# Side-chain swaps in a nanobody against an ORF6C domain

Target, from an ORF6C domain-containing protein of Bacillales: MGVEQETLHLGEQRRIQKAIAGKVYELESNPAVHPELFKKLYREIKSRFEVSTYKEVKREDLQEVIRYIEGWAPRKVS

Starting nanobody, the binder: EVQLVESGGGVVQPGGSLRLSCVASRIDFNDYPMAWYRQTPGNQRDWLATITFDDAARYADSVKGRFTVSRDNAKNTVYLQMNSLRPEDTALYYCRDLEDFYWGQGTLVTVSS

In silico complex, binder last:
């Protein structure tokens, strides 16, 4: 019986991490800005998927999380 | 809560080297993006280096070529190798994971003759 609450395997966690890093590098060439972009993206994933850490995202939501990251852009502060 | 403990600071002459360590507790930080910062009294913390899951590293211009960040996931440890130290590198050095943000006490590096 499939349990919809299974957590990510290590390889799936790494896939999310690769997607996060790739998006941050795509959005900004100045590495001094990268820590703030990492912080914002992790915070927004946790809020969107209602988790305390990205590792708690359910396996069934993995592709949705990846698509969310791939389409993500930070809100610019004016 | 994530707890990060920095160590390896000390007093060294200009041109000398030190290796700082940052040990993570309470999390498996395999592949987490980690960063090093430093702070002088009365100033904000300056970013120095970031290392990501694939061991790719990025550096501030002020330390590029002199500092190297690395990690050992088996020990939950991130390192900052500091070579060719200068008096302006005198500061309190901090590490952070970039998912959860807590500042520890840091490790003091003093570069003086």
């Amino acid at each position: 019986m499939g349990v919809e609450q299974e957590t990510l395997h290590l390889g799936e966690q790494r896939r999310i991490q690769k997607a996060i890093a790739g998006k941050v590098y795509e959005l900004e060439s100045n590495p001094a800005v990268h820590p703030e972009l990492f912080k914002k993206l992790y915070r927004e994933i946790k809020s969107r998927f209602e988790v305390s850490t990205y590792k708690e995202v359910k396996r069934e939501d993995l592709q949705e999380v990846i698509r969310y990251i791939e389409g993500w852009a930070p809100r610019k502060v004016s | 809560e994530v707890q990060l403990v920095e160590s390896g600071g000390g007093v060294v002459q200009p041109g000398g080297s030190l290796r700082l360590s940052c040990v993570a507790s309470r999390i498996d930080f395999n592949d987490y993006p980690m960063a090093w910062y430093r702070q002088t009294p009365g100033n904000q913390r300056d970013w120095l280096a970031t290392i990501t899951f694939d061991d790719a590293a990025r550096y501030a211009d002020s330390v590029k070529g002199r500092f190297t960040v690395s990690r050992d996931n088996a020990k939950n440890t991130v390192y900052l190798q500091m070579n060719s130290l200068r008096p302006e590198d005198t500061a309190l050095y901090y590490c952070r994971d970039l998912e959860d943000f807590y500042w520890g006490q840091g490790t003091l590096v003093t570069v003086s003759s």

The site was mostly helical. Target Tyr25, Pro31, Pro35, Phe38, Tyr42 and Tyr54 offered rings for packing, while Arg14, Lys18, Lys39, Lys46 and Lys55 supplied positive charge. All structures and binding effects were computed rather than measured. Swaps always refer to the binder, which is numbered sequentially rather than by an antibody scheme.

## 1. R58F/E99Y

Binder Arg58 (CDR2) lay against target Tyr25 and Pro31. Glu99 (CDR3) touched target Tyr42 and hydrogen-bonded to Thr53 and the Tyr54 backbone. Predicted binding was essentially unchanged, so the starting sequence remained the best design so far. Both rings preserved these contacts, with Phe58 also reaching target His34 and Tyr99 reaching Lys46, to no evident benefit.

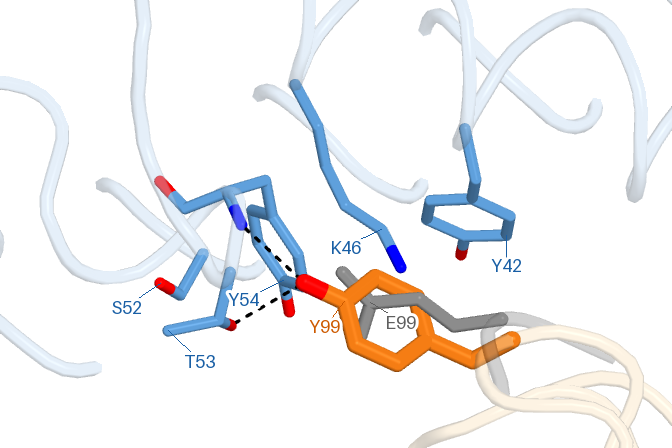
E99Y near target Tyr42, Lys46, Thr53 and Tyr54, with the old side chain gray, the new one orange and target residues blue. Dashes in these pictures mark polar contacts in a single prediction; the discussion ignores those that don't recur across predictions.

## 2. D31Y/Y59E

Binder Asp31 (CDR1) formed a salt bridge with target Arg14 and a backbone hydrogen bond to Gln17; Tyr59 (CDR2) grazed target Pro31. The mutant was predicted to destabilize the complex. Tyr31 merely rested against Arg14 and Gln17, and Glu59 found no lasting partner. Losing the charge pair may have contributed.

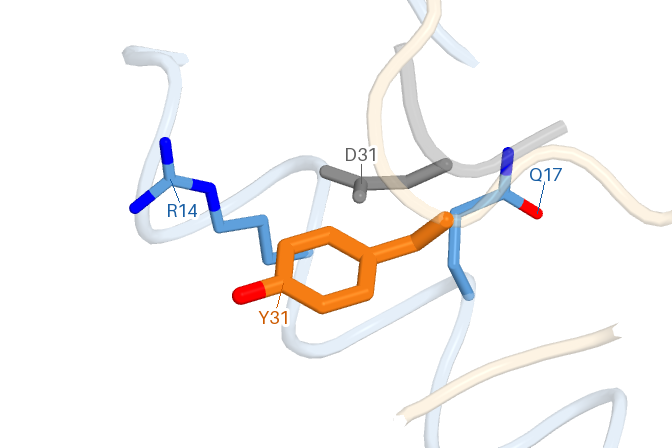
D31Y beside target Arg14 and Gln17.

## 3. T50A/Y59W

In CDR2, Thr50 and Tyr59 brushed target Pro35 and Pro31, respectively. Changing both was predicted to be severely damaging. No reliable bound structure emerged, and such light original contacts did not explain the loss.

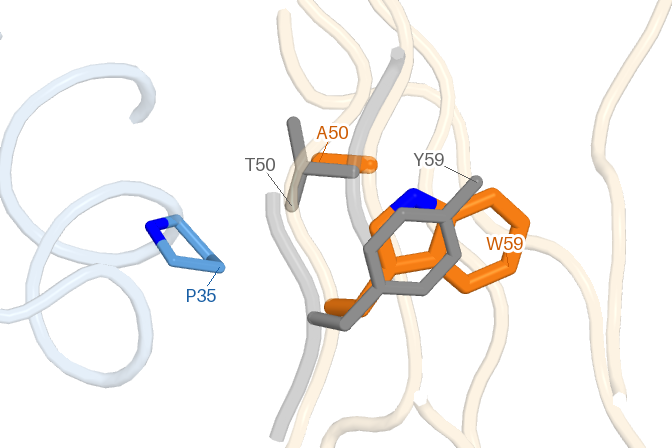
T50A/Y59W with target Pro35.

## 4. T50L

Here Thr50, at the fringe of target Pro35, was swapped alone. Predicted binding was reduced, although Leu50 reached target Phe38. With alanine also appearing in a poorer mutant, threonine's particular shape or hydroxyl may have helped support the loop.

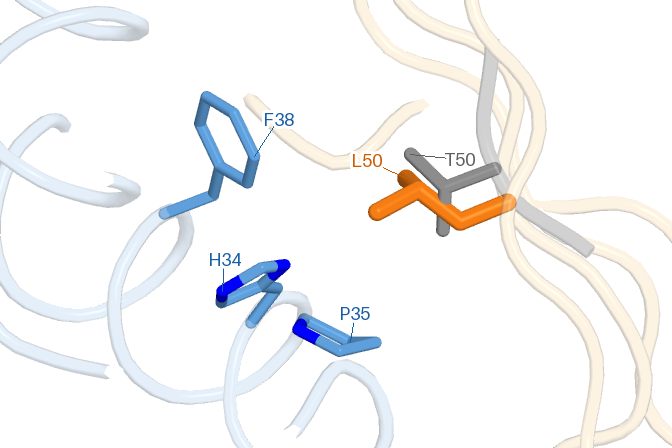
T50L near target His34, Pro35 and Phe38.

## 5. R58K

This swap kept the positive charge of binder Arg58, which lay on target Tyr25 and Pro31. It was predicted to be tolerated, without displacing the starting design. Lysine covered the same rings, suggesting that this patch needed a hydrocarbon surface more than arginine's guanidinium group.

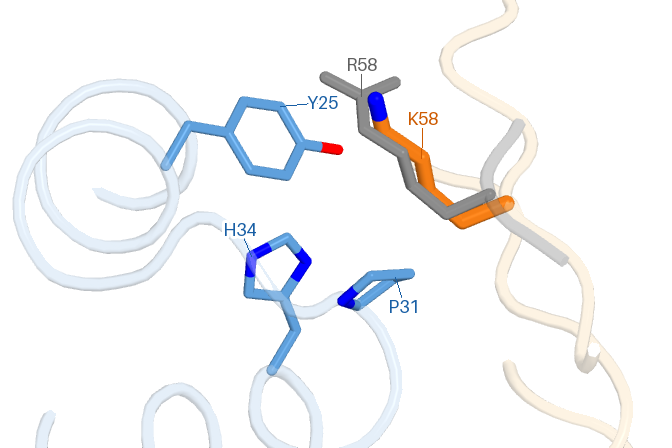
R58K near target Tyr25, Pro31 and His34.

## 6. L98Y/F101E

In CDR3, Leu98 nestled against target Pro35 and Phe38, and Phe101 leaned on Lys39. Predicted binding was sharply reduced. Tyr98 kept both partners, and Glu101 formed salt bridges with target Lys39 and Arg43. However, binder Thr52 and Asp28 lost their hydrogen bonds to target Tyr25 and Lys55, perhaps because the larger ring shifted the binder.

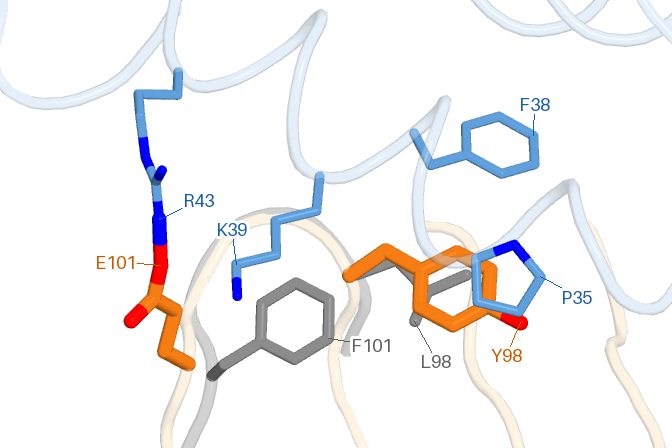
L98Y/F101E with target Pro35, Phe38, Lys39 and Arg43.

## 7. D28M/L98N

The backbone of Asp28 (CDR1) hydrogen-bonded to target Lys55, while Leu98 covered Pro35 and Phe38. These swaps were predicted to destabilize the complex greatly, and no dependable binding geometry was found. A polar amide would suit that nonpolar patch poorly, though either swap could have been responsible.

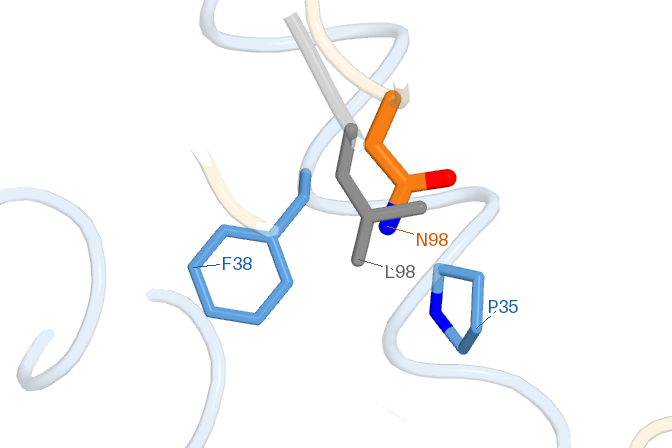
L98N with target Pro35 and Phe38.

## 8. P33F/L98Q

Binder Pro33 (CDR1) sat against target Phe38 and Tyr42, sharing Phe38 with Leu98. The pair of swaps was predicted to be highly damaging. The positions traded partners: Phe33 took target Pro35, and Gln98 took Tyr42. The hydrogen bonds to target Tyr25 and Lys55 vanished, suggesting a disturbed fit around Phe38.

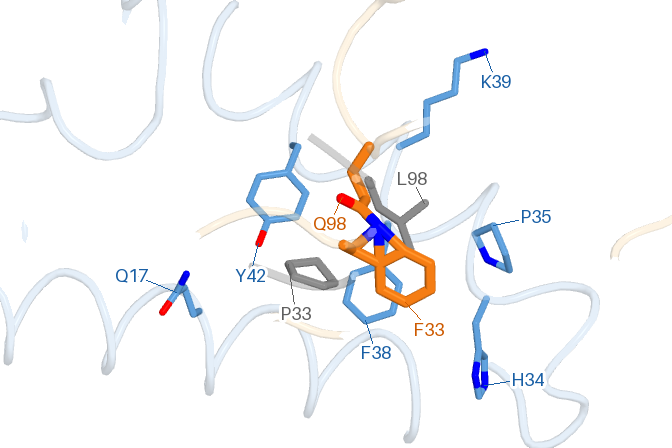
P33F/L98Q near target Pro35, Phe38 and Tyr42.

## 9. D31L/L98M

Binder Asp31 paired with target Arg14, and Leu98 touched Pro35 and Phe38. The mutant's predicted binding was reduced. Met98 retained both partners, whereas Leu31 met target Leu10 and Gln13, keeping the backbone bond to Gln17. The missing salt bridge was again a plausible cost, though methionine could have contributed.

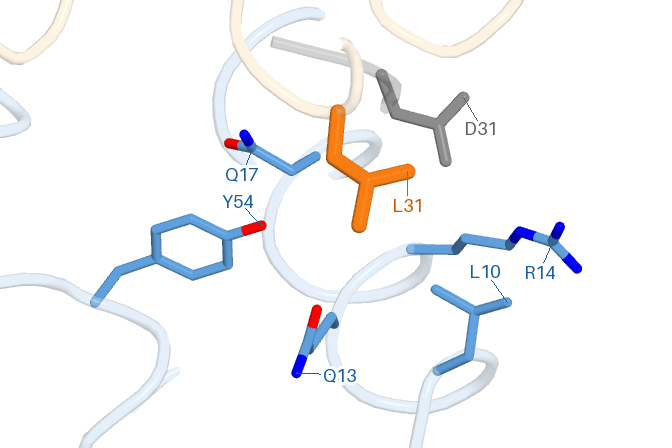
D31L near target Leu10, Gln13, Arg14 and Gln17.

## 10. F29D/R58F

Phe29 (CDR1) had no persistent target contact, and Arg58 rested on target Tyr25 and Pro31. The combination was predicted to be advantageous and became the best design so far, carrying both swaps forward. Phe58 covered the same rings, while Asp29 just reached target Lys55. Removing a positive charge and adding a negative one may have suited this basic surface, but neither swap was tested alone.

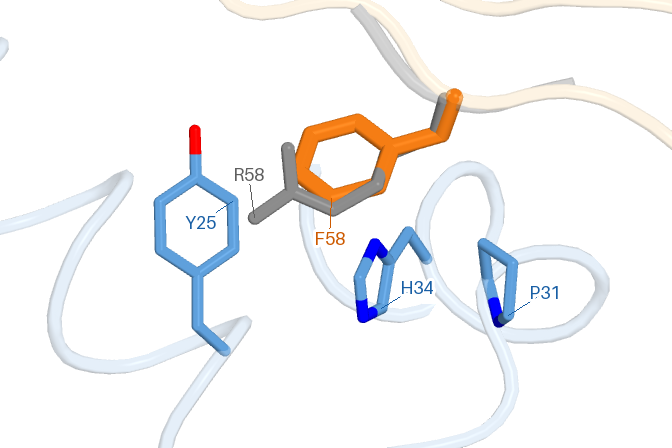
R58F near target Tyr25, Pro31 and His34.

## 11. L98A

On this new background, Leu98, which contacted target Pro35 and Phe38, was shortened. The swap was predicted to destabilize the complex. Ala98 touched Phe38 and Tyr42 but left Pro35, and binder Thr52 lost its bond to target Tyr25. New polar contacts from CDR1 apparently could not replace leucine's nonpolar bulk.

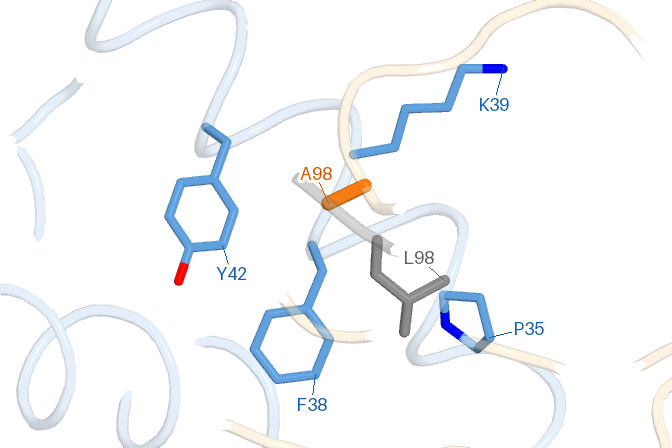
L98A near target Pro35, Phe38 and Tyr42.

## 12. T52L

Thr52 (CDR2) hydrogen-bonded to target Tyr25 and lay against Phe38. Leucine here was predicted to be damaging. It maintained the Phe38 contact but had no hydroxyl to offer Tyr25, a likely cost that contacts gained elsewhere did not offset.

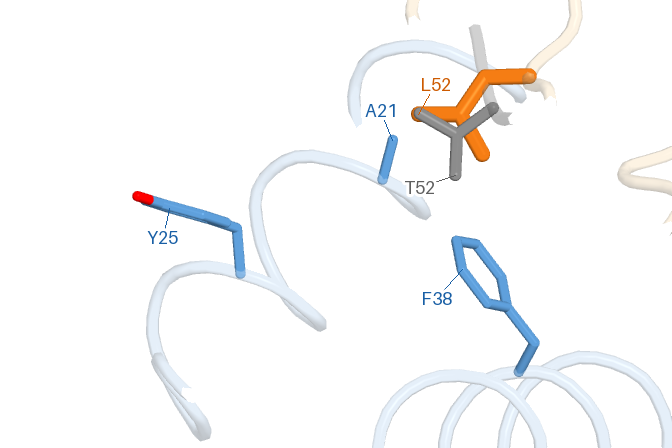
T52L near target Ala21, Tyr25 and Phe38.

## 13. P33L/D100A

Binder Pro33 met target Phe38 and Tyr42, and Asp100 (CDR3) formed a salt bridge with Lys46. Predicted binding was greatly reduced, and the complex could not be modelled with confidence. The mutant gave up both a rigid ring and a charge partner, and their effects could not be separated.

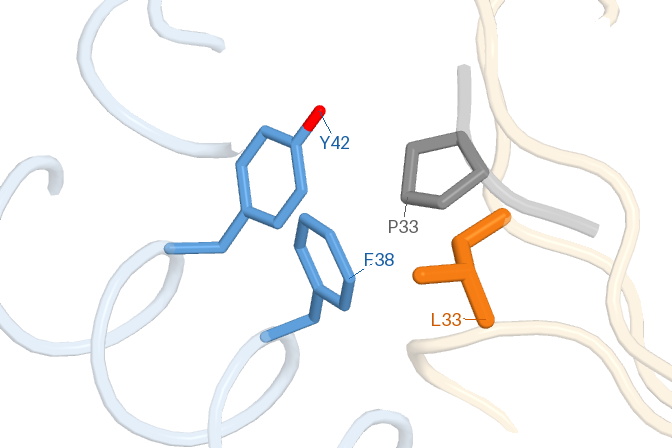
P33L with target Phe38 and Tyr42.

## 14. D31S/F53D

Binder Asp31 engaged target Arg14 and Gln17, while Phe53 (CDR2) spread across Arg14, Gln17 and Lys18. Together, the swaps were predicted to destabilize the complex. Ser31 kept only the backbone bond to Gln17; Asp53 touched Gln17 and hydrogen-bonded to target Tyr42. Neither held Arg14 or Lys18, which probably mattered.

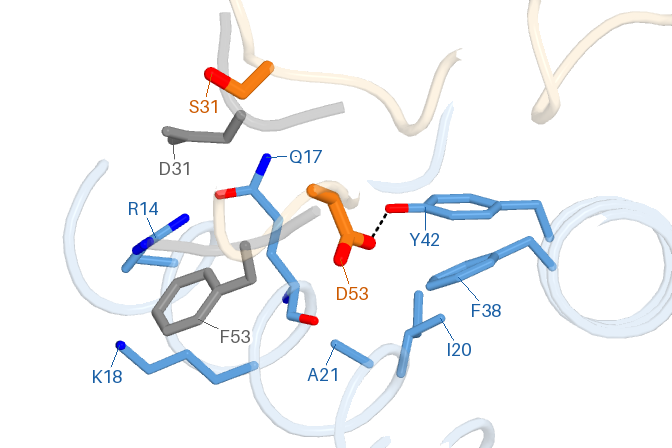
D31S/F53D near target Arg14, Gln17, Lys18 and Tyr42.

## 15. D28Q/F53D

Binder Asp28 now only skimmed target Lys55, while Phe53 covered Arg14, Gln17 and Lys18. This mutant was predicted to be damaging. Gln28 made no stable contact, and Asp53 retained only Gln17. Binder Asp29 and Asp54 gained salt bridges to target Lys55 and Lys18, but ring packing along the helix may have been worth more.

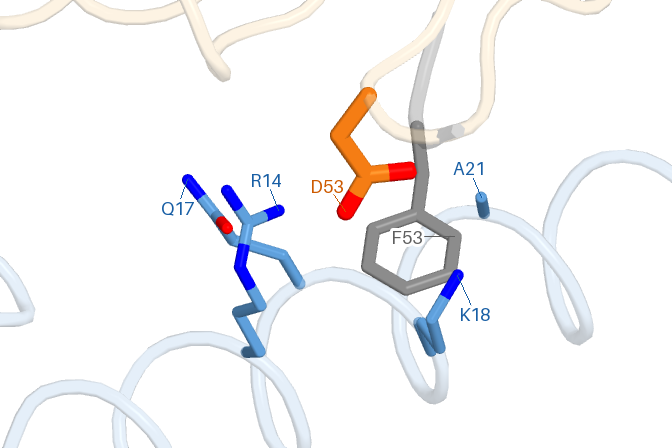
F53D near target Arg14, Gln17 and Lys18.

## 16. F101G

Binder Phe101 lay against target Lys39 and Arg43. With its side chain removed, predicted binding was improved, and the mutant became the best design so far. Gly101 scarcely reached Lys39, while binder Asn30 gained a backbone hydrogen bond to target Gln17. The local contacts did not explain the gain; glycine's small size or flexibility may have let the binder settle differently.

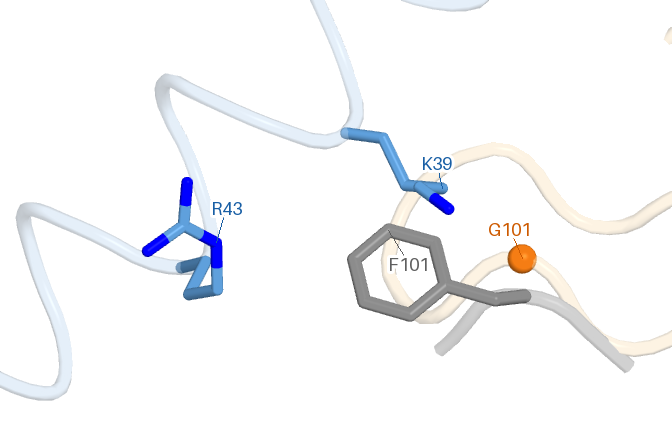
F101G beside target Lys39 and Arg43.

## 17. D28V/T52I

In the Gly101 design, Asp28 formed a salt bridge with target Lys55, and Thr52 still bonded to Tyr25. The swaps were predicted to destabilize the complex severely. Val28 lost steady contact, and Ile52 kept only target Phe38. Binder Asp29 took over the Lys55 bridge but abandoned its bonds to target Gln17 and Tyr54, so the polar network probably suffered at both sites.

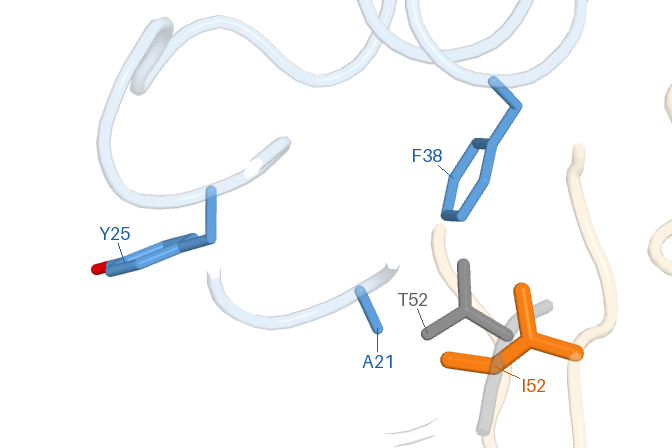
T52I near target Ala21, Tyr25 and Phe38.

## 18. D29W/L98W

Binder Asp29 hydrogen-bonded to target Gln17 and Tyr54. Leu98 touched target Pro35 and Phe38 and shared a backbone hydrogen bond with Lys39. Introducing both tryptophans was predicted to be strongly damaging. Trp29 had no lasting partner, and Trp98 lay against the same residues as leucine without the backbone bond. Either ring may have been too bulky.

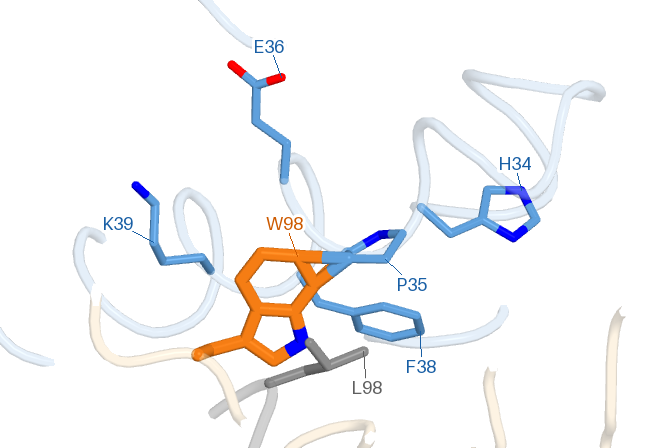
L98W near target Pro35, Phe38 and Lys39.

## The resulting design

Mutant 16, carrying F29D/R58F/F101G, was the best overall, with predicted binding greatly improved over the start and a confidently modelled interface.

Final sequence: EVQLVESGGGVVQPGGSLRLSCVASRIDDNDYPMAWYRQTPGNQRDWLATITFDDAAFYADSVKGRFTVSRDNAKNTVYLQMNSLRPEDTALYYCRDLEDGYWGQGTLVTVSS

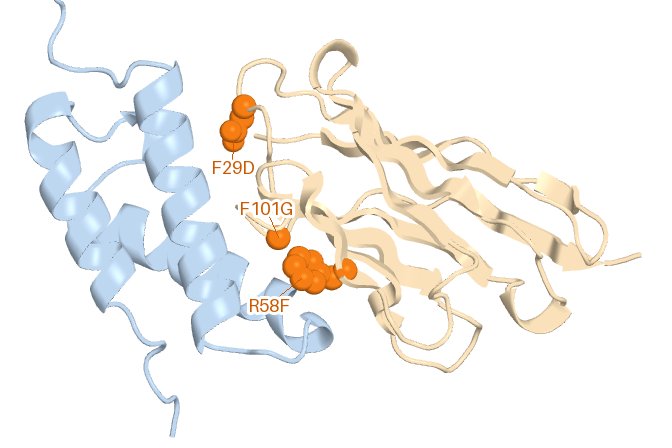
The final complex, with the target pale blue, the binder pale orange and side chains differing from the start shown as orange spheres.

## What this target wants

The predictions favored compact nonpolar side chains around target Pro35, Phe38 and Tyr42, supplied by binder Pro33 and Leu98. Every mutant altering either fared worse, though only L98A isolated the effect. Nearby, they favored threonine over leucine at binder positions 50 and 52, with Thr52 bonding to target Tyr25.

Around this core, the preferred design placed acids at the target's basic residues: Asp28 at Lys55, Asp31 at Arg14 and Asp100 at Lys46. Binder Asp29 bonded to target Gln17 and Tyr54, and binder Arg96 paired with target Glu36. Support for these positions came from combined swaps or modelled contacts alone.

The predictions also favored designs with a ring at binder position 53 along the target's Arg14 to Lys18 stretch, and with glycine at 101. Position 58 was permissive, with arginine, lysine and phenylalanine all covering target Tyr25 and Pro31. The changes to avoid were resizing the core side chains or making them polar, trading hydrogen-bonding groups for hydrocarbon, and adding salt bridges at the expense of the existing fit.